Substitutions in an antibody Fv against a truncated MobA family endonuclease relaxase from Streptococcus

Target, possibly a single domain of the protein: MIELSNTNKQYQEIKDELVLEIAEIDMKLEETQEKIATLNKMVEVLINLKSEDHETRKLAKYDFAQMNMTESITLDRLNTDILKLQQELGNEINEYEEIARRQDSFVKIINTNKFTVLKFHENALLE

Starting Fv, each chain numbered sequentially (H: heavy, L: light; target residues have no prefix): VH: QVQLQESGPGLVKPSETLSLTCTVSGYIMFGYSSWNWIRQPFGKGLEWMGYIYGDGDTNFNPSLKNRVTISRDTSKNQFSLKLSSVTAADTAVYYCARLSPSGQFIYWGQGTTVTVSS VL: DIQMTQSPSSLSASVGDRVTITCRASQDIFNSLNWYQQKPGKAPKLLIYYASYLASGVPSRFSGSGSGTDYTFTISSLQPEDIATYFCQQSESLPITFGGGTKLEIK

Modelled complex:
């Protein structure tokens, strides 16, 4: 019983570190992508406000109001902000890939056997 | 933005094969997360059917008795479900979803209803 | 297979009430327990991951706790928009399994 409890505690500690690290970067990626999608929609709205098609302008006016946009928002400003967020996304993808590379073998075995996970983690630390 | 969208026939005859495709946009499928099919009979709980990893490895729910195949087409950023020998019990809403390596489903499709009926 | 027993199956409460839902796993799942909200006709939405961590953009009135086999989901002050069905889900072992759900209604 004491030996199984110690193994479970060690497994829990390893799992806590790995699970939370990748969960955090996954959620950061989602947040950055949602910001980009919002700005791209605003670009679409600004373009469509000048459309020759009446129904397109009507929908754009509705979307402009629903998104709480103001006249101070310009295409140049939006495109600049999009580029900055795209750079941020690129950095976050690189961080994700580094974490995922370290965890690739761990992720594929995490759902099979906790003793196998513990042995694999010990070997990775020695390397 | 990451989006998952199910597509396929909404009506399937008993004994035939149910076939669905999930199209993934805004996210390139690679080998560090799994791409899943989950179903929900009307008014009931969720049942995990299986997944395909970004590198092609698969795992299926044993409760589906080897009726499930999941495959992918990386050139189209899509993955697909086949469920053979369907019965009325397979009538459900079918979702595709990404399982994070950390074990949670963040990205879900909107779901597609498949009815198994004569 | 890891069986997830969720209780209660339905719950009625008033706006402002504290709401508590529980999940029990048939074996230790080492905090690999997530909570989802599902509104009618919609896919589930992640609220809580890894037993106690709040998902991005989720209001702080939602929380999770527990360890081992026993896990609890709490809404500290129920709001009208919280009408939904809530599910737990474990990812410690394949097959991935879900709780039976708790339908939450407002009195």
């Amino acid at each position: 019983m004491i030996e199984l409890s110690n193994t479970n505690k060690q497994y829990q500690e390893i799992k806590d570190e790995l699970v939370l690290e990748i969960a955090e970067i996954d959620m950061k990626l989602e947040e950055t992508q949602e910001k980009i999608a919002t700005l791209n929609k605003m670009v679409e709205v600004l373009i469509n406000l000048k459309s020759e098609d009446h129904e397109t302008r009507k929908l754009a006016k509705y979307d402009f109001a629903q998104m709480n946009m103001t006249e101070s928002i310009t295409l140049d400003r939006l495109n600049t902000d999009i580029l900055k967020l795209q750079q941020e996304l690129g950095n976050e993808i690189n961080e994700y890939e580094e974490i995922a590379r370290r965890q690739d073998s761990f992720v594929k075995i995490i759902n099979t056997n906790k003793f196998t996970v513990l042995k694999f983690h010990e070997n990775a630390l020695l390397e | 933005q990451v989006q998952l969208q199910e597509s396929g026939p909404g009506l399937v005859k008993p004994s035939e094969t149910l076939s669905l495709t999930c199209t993934v946009s805004g996210y390139i499928m690679f080998g560090y997360s799994s791409w899943n099919w989950i179903r929900q009979p009307f008014g009931k709980g969720l049942e995990w059917m299986g997944y395909i990893y970004g590198d092609g490895d698969t795992n299926f729910n044993p409760s589906l008795k080897n009726r499930v195949t999941i495959s992918r087409d990386t050139s189209k950023n899509q993955f697909s479900l086949k469920l053979s020998s369907v019965t009325a019990a397979d009538t459900a809403v079918y979702y595709c979803a990404r399982l994070s390596p950390s074990g949670q489903f963040i990205y879900w499709g909107q779901g597609t209803t498949v009815t198994v009926s004569s | 297979d890891i069986q997830m027993t969720q209780s209660p199956s339905s719950l009625s409460a008033s706006v402002g009430d504290r709401v508590t839902i529980t999940c029990r796993a048939s074996q230790d799942i080492f905090n690999s327990l997530n909570w989802y909200q599902q509104k009618p006709g919609k896919a589930p939405k992640l609220l809580i991951y890894y037993a106690s961590y709040l998902a991005s953009g989720v209001p702080s009135r939602f929380s999770g706790s527990g360890s081992g086999t026993d896990y609890t989901f709490t809404i500290s002050s129920l709001q009208p928009e919280d009408i939904a069905t809530y599910f737990c889900q474990q990812s410690e072992s394949l097959p991935i399994t879900f709780g039976g759900g708790t339908k939450l209604e407002i009195k």

All structures and effects below are predictions, and none rests on a binding measurement.

Step 1. L:Y50F removed the hydroxyl from a CDR-L2 tyrosine that hydrogen-bonded to Gln12 and Asp16 and lay against Lys15, Asp16 and Val19. The variant was a far poorer predicted binder, and the starting design remained the running best. No reliable pose emerged. Phenylalanine keeps the ring but cannot form side-chain hydrogen bonds, so this polar stretch of helix probably depended on the hydroxyl.

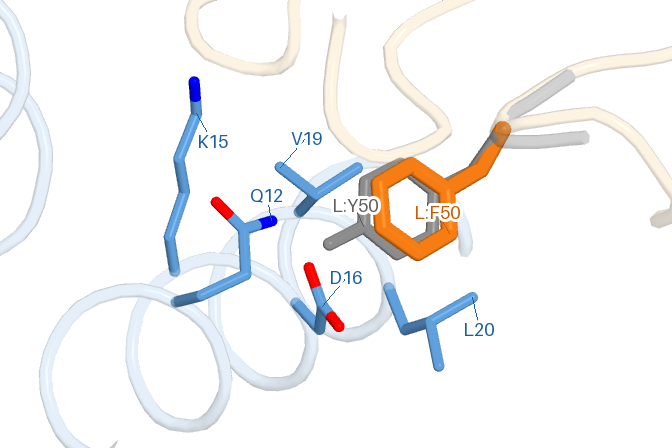
L:Y50F near Gln12, Lys15, Asp16 and Val19, with the old side chain in gray, the new one in orange and target residues in blue. Dashes in these pictures mark polar contacts in a single prediction; the discussion ignores those that don't recur across predictions.

Step 2. H:I106K replaced a CDR-H3 isoleucine that only grazed Asp26. The modelled interaction got stronger, and the variant became the running best. H:Lys106 formed a salt bridge with Glu30, while H:Tyr27 gained a hydrogen bond to Asp26. A long, positively charged side chain likely suited this acidic patch better than a hydrocarbon did.

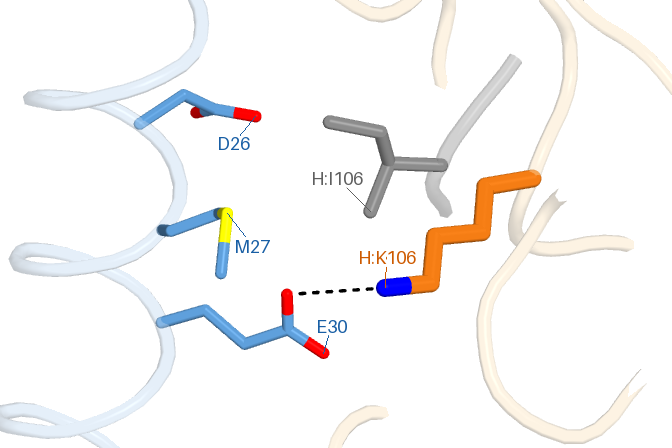
H:I106K with Asp26, Met27 and Glu30.

Step 3. H:D55S, H:P101L and H:S102T were made together. H:Asp55 in CDR-H2 had no consistent contact. In CDR-H3, H:Pro101 rested on Ile22, Asp26 and Tyr96, and H:Ser102 brushed Val19 and Ala23. This was a better predicted binder, and all three substitutions were carried forward. H:Leu101 packed against Ile22, Tyr96 and Ala100 and made a backbone hydrogen bond to Gln103, while H:Thr102 met Val19 and Ile22. H:Ser55 stayed clear of the target, and the bond from H:Tyr27 to Asp26 disappeared. Fuller coverage of a hydrophobic surface may explain the gain, though no single substitution can be credited.

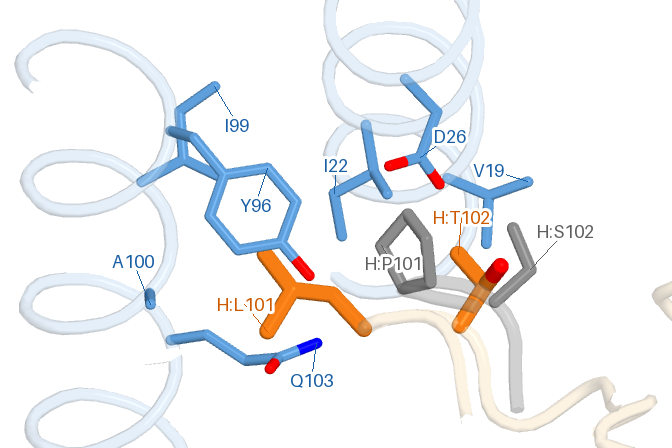
H:P101L and H:S102T with Val19, Ile22, Tyr96, Ala100 and Gln103.

Step 4. H:F30T put a small polar residue in place of the CDR-H1 ring that sat against Leu29, Ile93, Tyr96 and Glu97. The modelled interaction weakened, so the substitution was dropped. H:Thr30 made no lasting contact, H:Tyr32 lost its backbone hydrogen bond to Glu97, and L:Phe30 left Lys15. Threonine was probably too short and polar to fill this largely hydrophobic site.

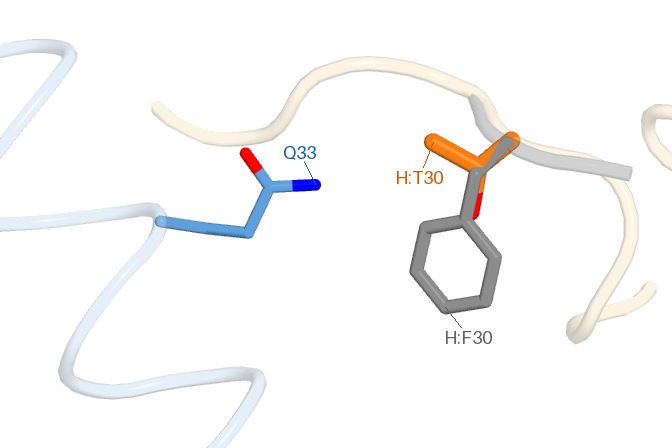
H:F30T near Gln33, with the old binder laid onto the new pose.

Step 5. This step combined H:Y32L, H:T102Y and L:E92W. H:Tyr32 had covered Tyr96, Glu97, Ala100 and Arg101, with a backbone hydrogen bond to Glu97, and H:Thr102 had touched Val19 and Ile22. L:Glu92 in CDR-L3 had packed against and hydrogen-bonded to Tyr11 and formed a salt bridge with Lys15. The result was a much poorer predicted binder and was discarded. H:Leu32 held only Glu97, and H:Tyr102 extended its packing to Ala23. L:Trp92 lay against Lys15, Phe106, Val107 and Ile110 without the glutamate's polar bonds, and L:Phe30 lost Lys15. Giving up those bonds was a plausible cost, but the three effects could not be separated.

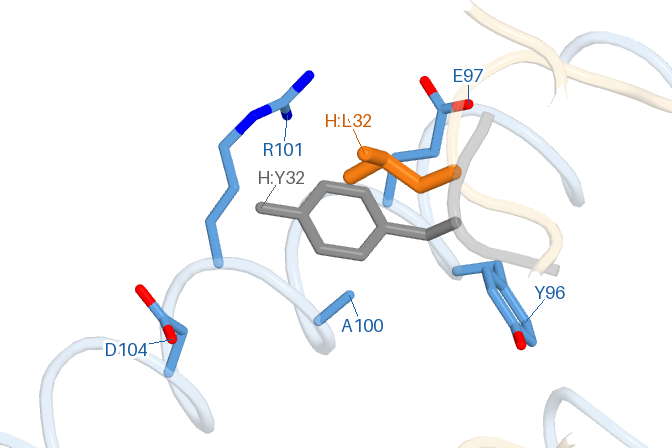
H:Y32L with Tyr96, Glu97, Ala100 and Arg101.

Step 6. H:S100T added a methyl group to a CDR-H3 serine in marginal contact with Asp26 and Tyr96. The modelled interaction was essentially unchanged, and the running best stood. H:Thr100 was just as peripheral, which probably explains the result. H:Lys106 picked up a salt bridge with Asp26, to no evident benefit.

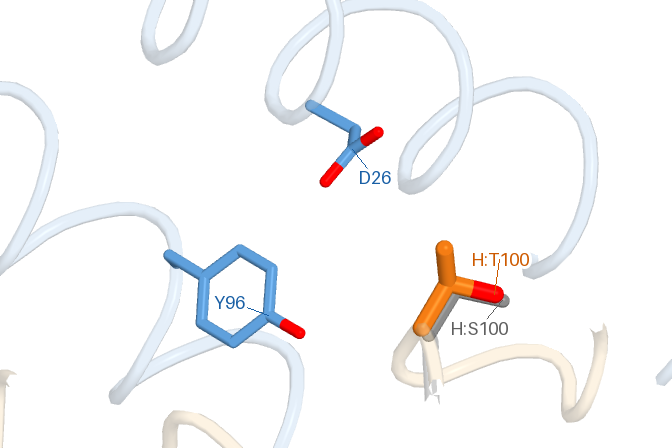
H:S100T with Asp26 and Tyr96.

Step 7. H:R98N, H:L101Y and L:Y49W came next. H:Arg98 had formed a salt bridge with Asp26 and a hydrogen bond to Tyr96. H:Leu101 had lain on Ile22, Tyr96 and Ala100 with its backbone bonded to Gln103, and the framework residue L:Tyr49 had skimmed Ala23. The variant was a comparable predicted binder and was not kept. H:Asn98 lost the arginine's contacts, and L:Phe30 slipped off Lys15. H:Tyr101 extended its packing to Gln103 and Asp104 and hydrogen-bonded to Tyr96, Asp104 and the Ala100 backbone, while L:Trp49 settled on Ala23. Gains and losses may have cancelled.

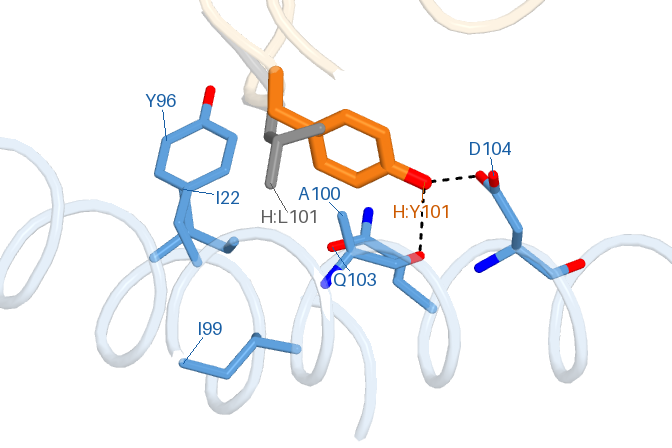
H:L101Y with Ile22, Tyr96, Ala100, Gln103 and Asp104.

Step 8. H:L101Y was made alone, again replacing the leucine over Ile22, Tyr96 and Ala100. The modelled interaction got neither clearly stronger nor weaker, and leucine stayed. The tyrosine reached as far as Leu18, Gln103 and Asp104 and hydrogen-bonded to Tyr96, Ala100 and Asp104, while H:Ile28 met Leu89. These additions brought no advantage, perhaps because leucine already covered the useful hydrophobic surface. Comparison with step 7 suggested that H:Arg98 was replaceable, at least alongside H:Tyr101 and L:Trp49.

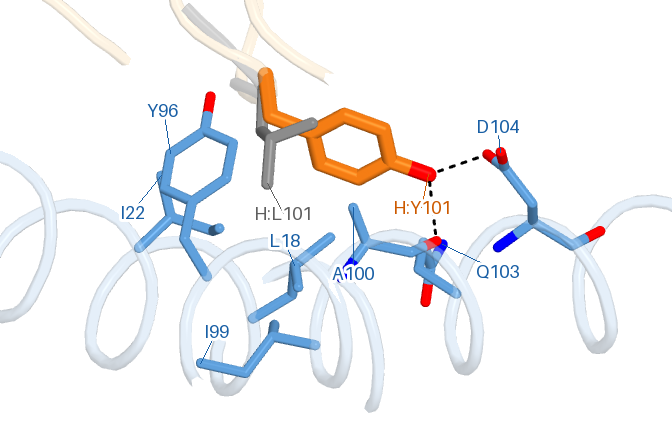
H:L101Y with Leu18, Ile22, Tyr96, Ala100 and Asp104.

Step 9. H:Y32L, on its own, removed the ring that lay across Tyr96, Glu97, Ala100 and Arg101. As a predicted binder the variant was level with the running best, which was retained. H:Leu32 touched only Glu97 but kept the backbone hydrogen bond to it, and H:Leu101 lost its bond to Gln103. The ring therefore seemed dispensable, and the large loss in step 5 more likely involved H:T102Y, L:E92W or the combination.

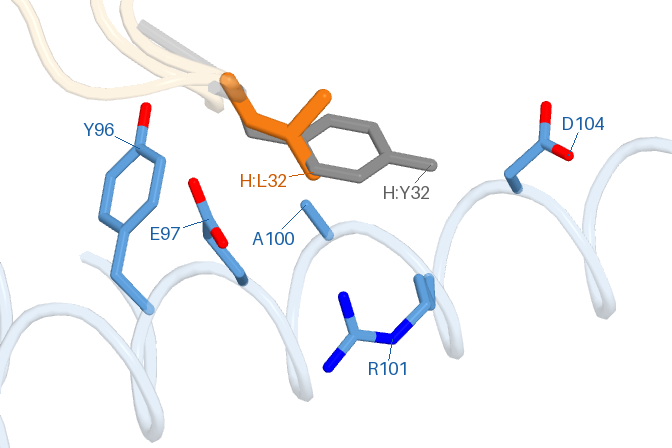
H:Y32L with Tyr96, Glu97, Ala100, Arg101 and Asp104.

Step 10. H:F30V, H:T102M and L:Y50D were introduced together. H:Phe30 had contacted Leu29, Ile93, Tyr96 and Glu97, and H:Thr102 had contacted Val19 and Ile22. L:Tyr50 had bonded to Gln12 and Asp16 while resting on Lys15, Asp16 and Val19. The modelled interaction became much weaker, and the variant was set aside. Its pose was too uncertain to assign contacts. Valine may have underfilled the phenylalanine's site, and aspartate may have been repelled by Asp16. Both readings fit steps 1 and 4, but none of these substitutions was tested singly.

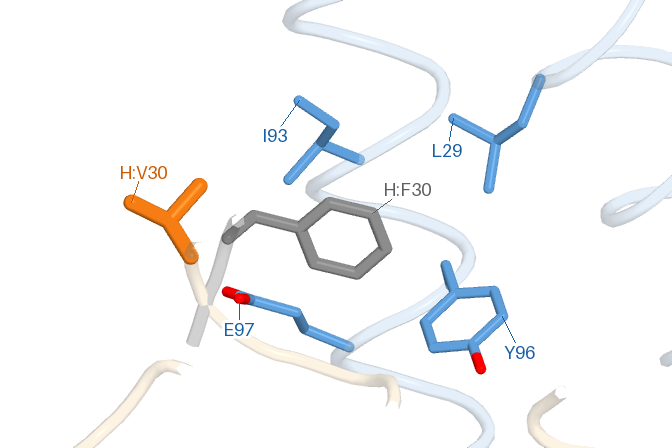
H:F30V with Leu29, Ile93, Tyr96 and Glu97, the variant laid onto the earlier design's pose.

Step 11. H:Y32F, H:R98P and H:L101I altered the tyrosine spanning Tyr96, Glu97, Ala100 and Arg101, the arginine bonded to Asp26 and Tyr96, and the leucine touching Ile22, Tyr96, Ala100 and Gln103. A poorer predicted binder resulted, leaving the running best in place. The pose shifted, H:Phe32 and H:Pro98 made no stable contact, and H:Ile101 kept only Ile22 and Tyr96. H:Tyr27 and H:Ile28 also lost Gln33, and H:Phe30 lost Glu97. Proline may have distorted the base of CDR-H3, although its role was not isolated.

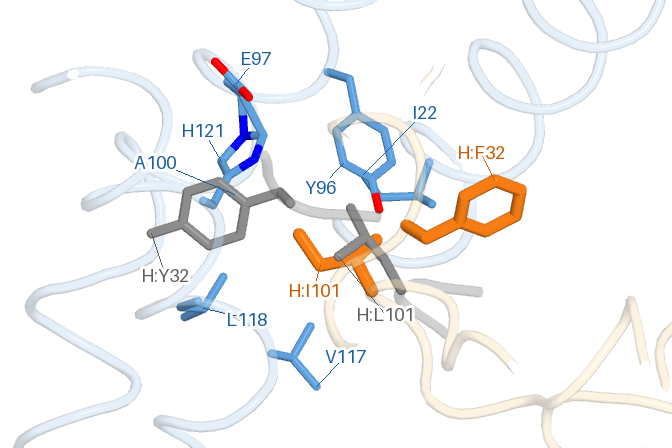
H:L101I and H:Y32F with Ile22, Tyr96, Glu97 and Ala100.

Step 12. H:Y32G deleted the whole side chain that covered Tyr96, Glu97, Ala100 and Arg101. The modelled interaction held about steady, and the substitution was not adopted. H:Gly32 preserved the backbone hydrogen bond to Glu97, though H:Phe30 and H:Gly31 lost their contacts with that residue and H:Leu101 lost its bond to Gln103. As with leucine, the backbone appeared to matter more here than the side chain.

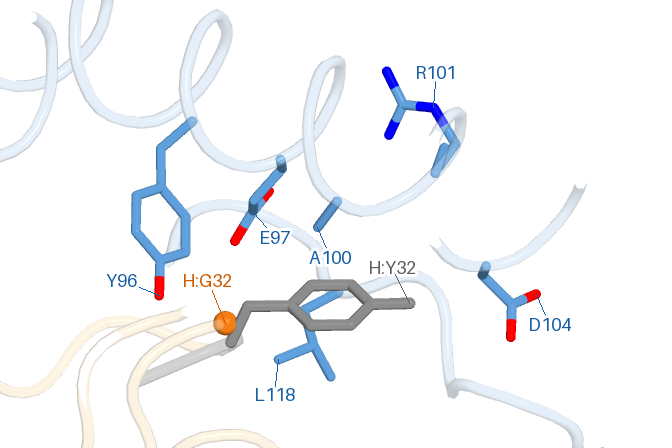
H:Y32G with Tyr96, Glu97, Ala100 and Arg101.

Step 13. H:S33T enlarged a CDR-H1 serine that had no regular contact with the target. The variant proved a better predicted binder and took over as the running best. H:Thr33 packed against Tyr96, while H:Tyr32 gave up its packing there and H:Gly31 lost its backbone bond to Glu97. The added methyl group probably filled a small gap beside the target's ring.

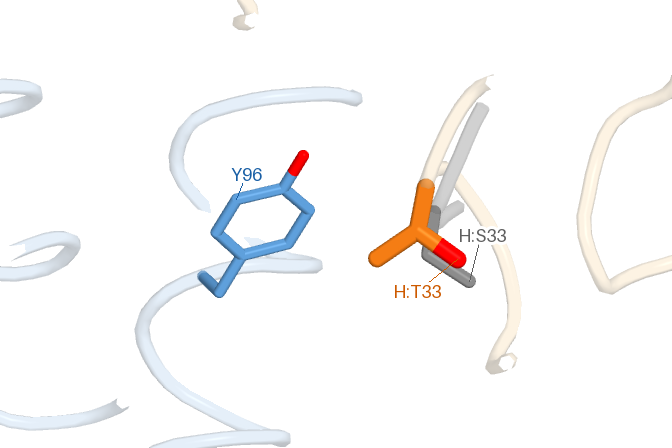
H:S33T with Tyr96.

Step 14. H:S100T was tried on the new background, where the serine only grazed Asp26. The modelled interaction hardly changed, and serine was kept. Threonine made the same faint contact, suggesting again that the methyl group found little to touch.

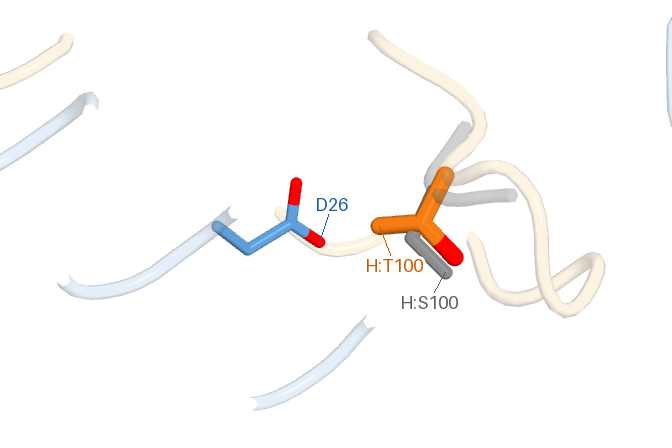
H:S100T with Asp26.

The best design overall came from step 13 and carried H:S33T, H:D55S, H:P101L, H:S102T and H:I106K. It was a far better predicted binder than the start, with a confidently modelled interface.

Final sequence: VH: QVQLQESGPGLVKPSETLSLTCTVSGYIMFGYTSWNWIRQPFGKGLEWMGYIYGSGDTNFNPSLKNRVTISRDTSKNQFSLKLSSVTAADTAVYYCARLSLTGQFKYWGQGTTVTVSS VL: DIQMTQSPSSLSASVGDRVTITCRASQDIFNSLNWYQQKPGKAPKLLIYYASYLASGVPSRFSGSGSGTDYTFTISSLQPEDIATYFCQQSESLPITFGGGTKLEIK

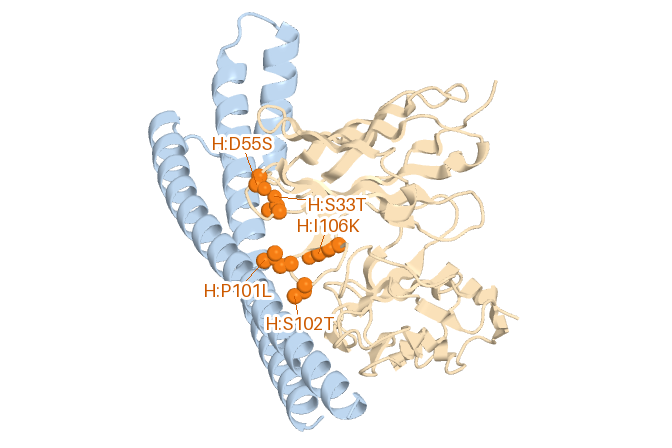
The final complex, with the target in pale blue, the binder in pale orange and side chains that differ from the start as orange spheres.

The predictions favor a binder that matches each patch of this helical surface. Around Tyr11, Gln12, Lys15 and Asp16, they favor tyrosine at L:50, hydroxyl included, with L:Phe30 packing nearby. Glutamate at L:92 pairs with Lys15, though it was never changed alone. The acidic patch at Asp26 and Glu30 suits positive charge, most clearly lysine at H:106, with H:Arg98 as a less certain contributor.

On the hydrophobic surface, the predictions favor a large nonpolar ring at H:30 against Leu29, Ile93 and Tyr96, and threonine at H:33 beside Tyr96. Leucine or tyrosine fits H:101 over Ile22 and Ala100, with threonine at H:102 next to Val19. H:32 tolerates much smaller residues that keep its backbone bond to Glu97, and H:100 accepts serine or threonine.

The clearest things to avoid are removing the L:Tyr50 hydroxyl and putting a small polar residue at H:30. Aspartate at L:50, tryptophan at L:92, proline at H:98 and larger residues at H:102 are suspect, but appeared only in combinations. Extra contacts did not by themselves make a better predicted binder.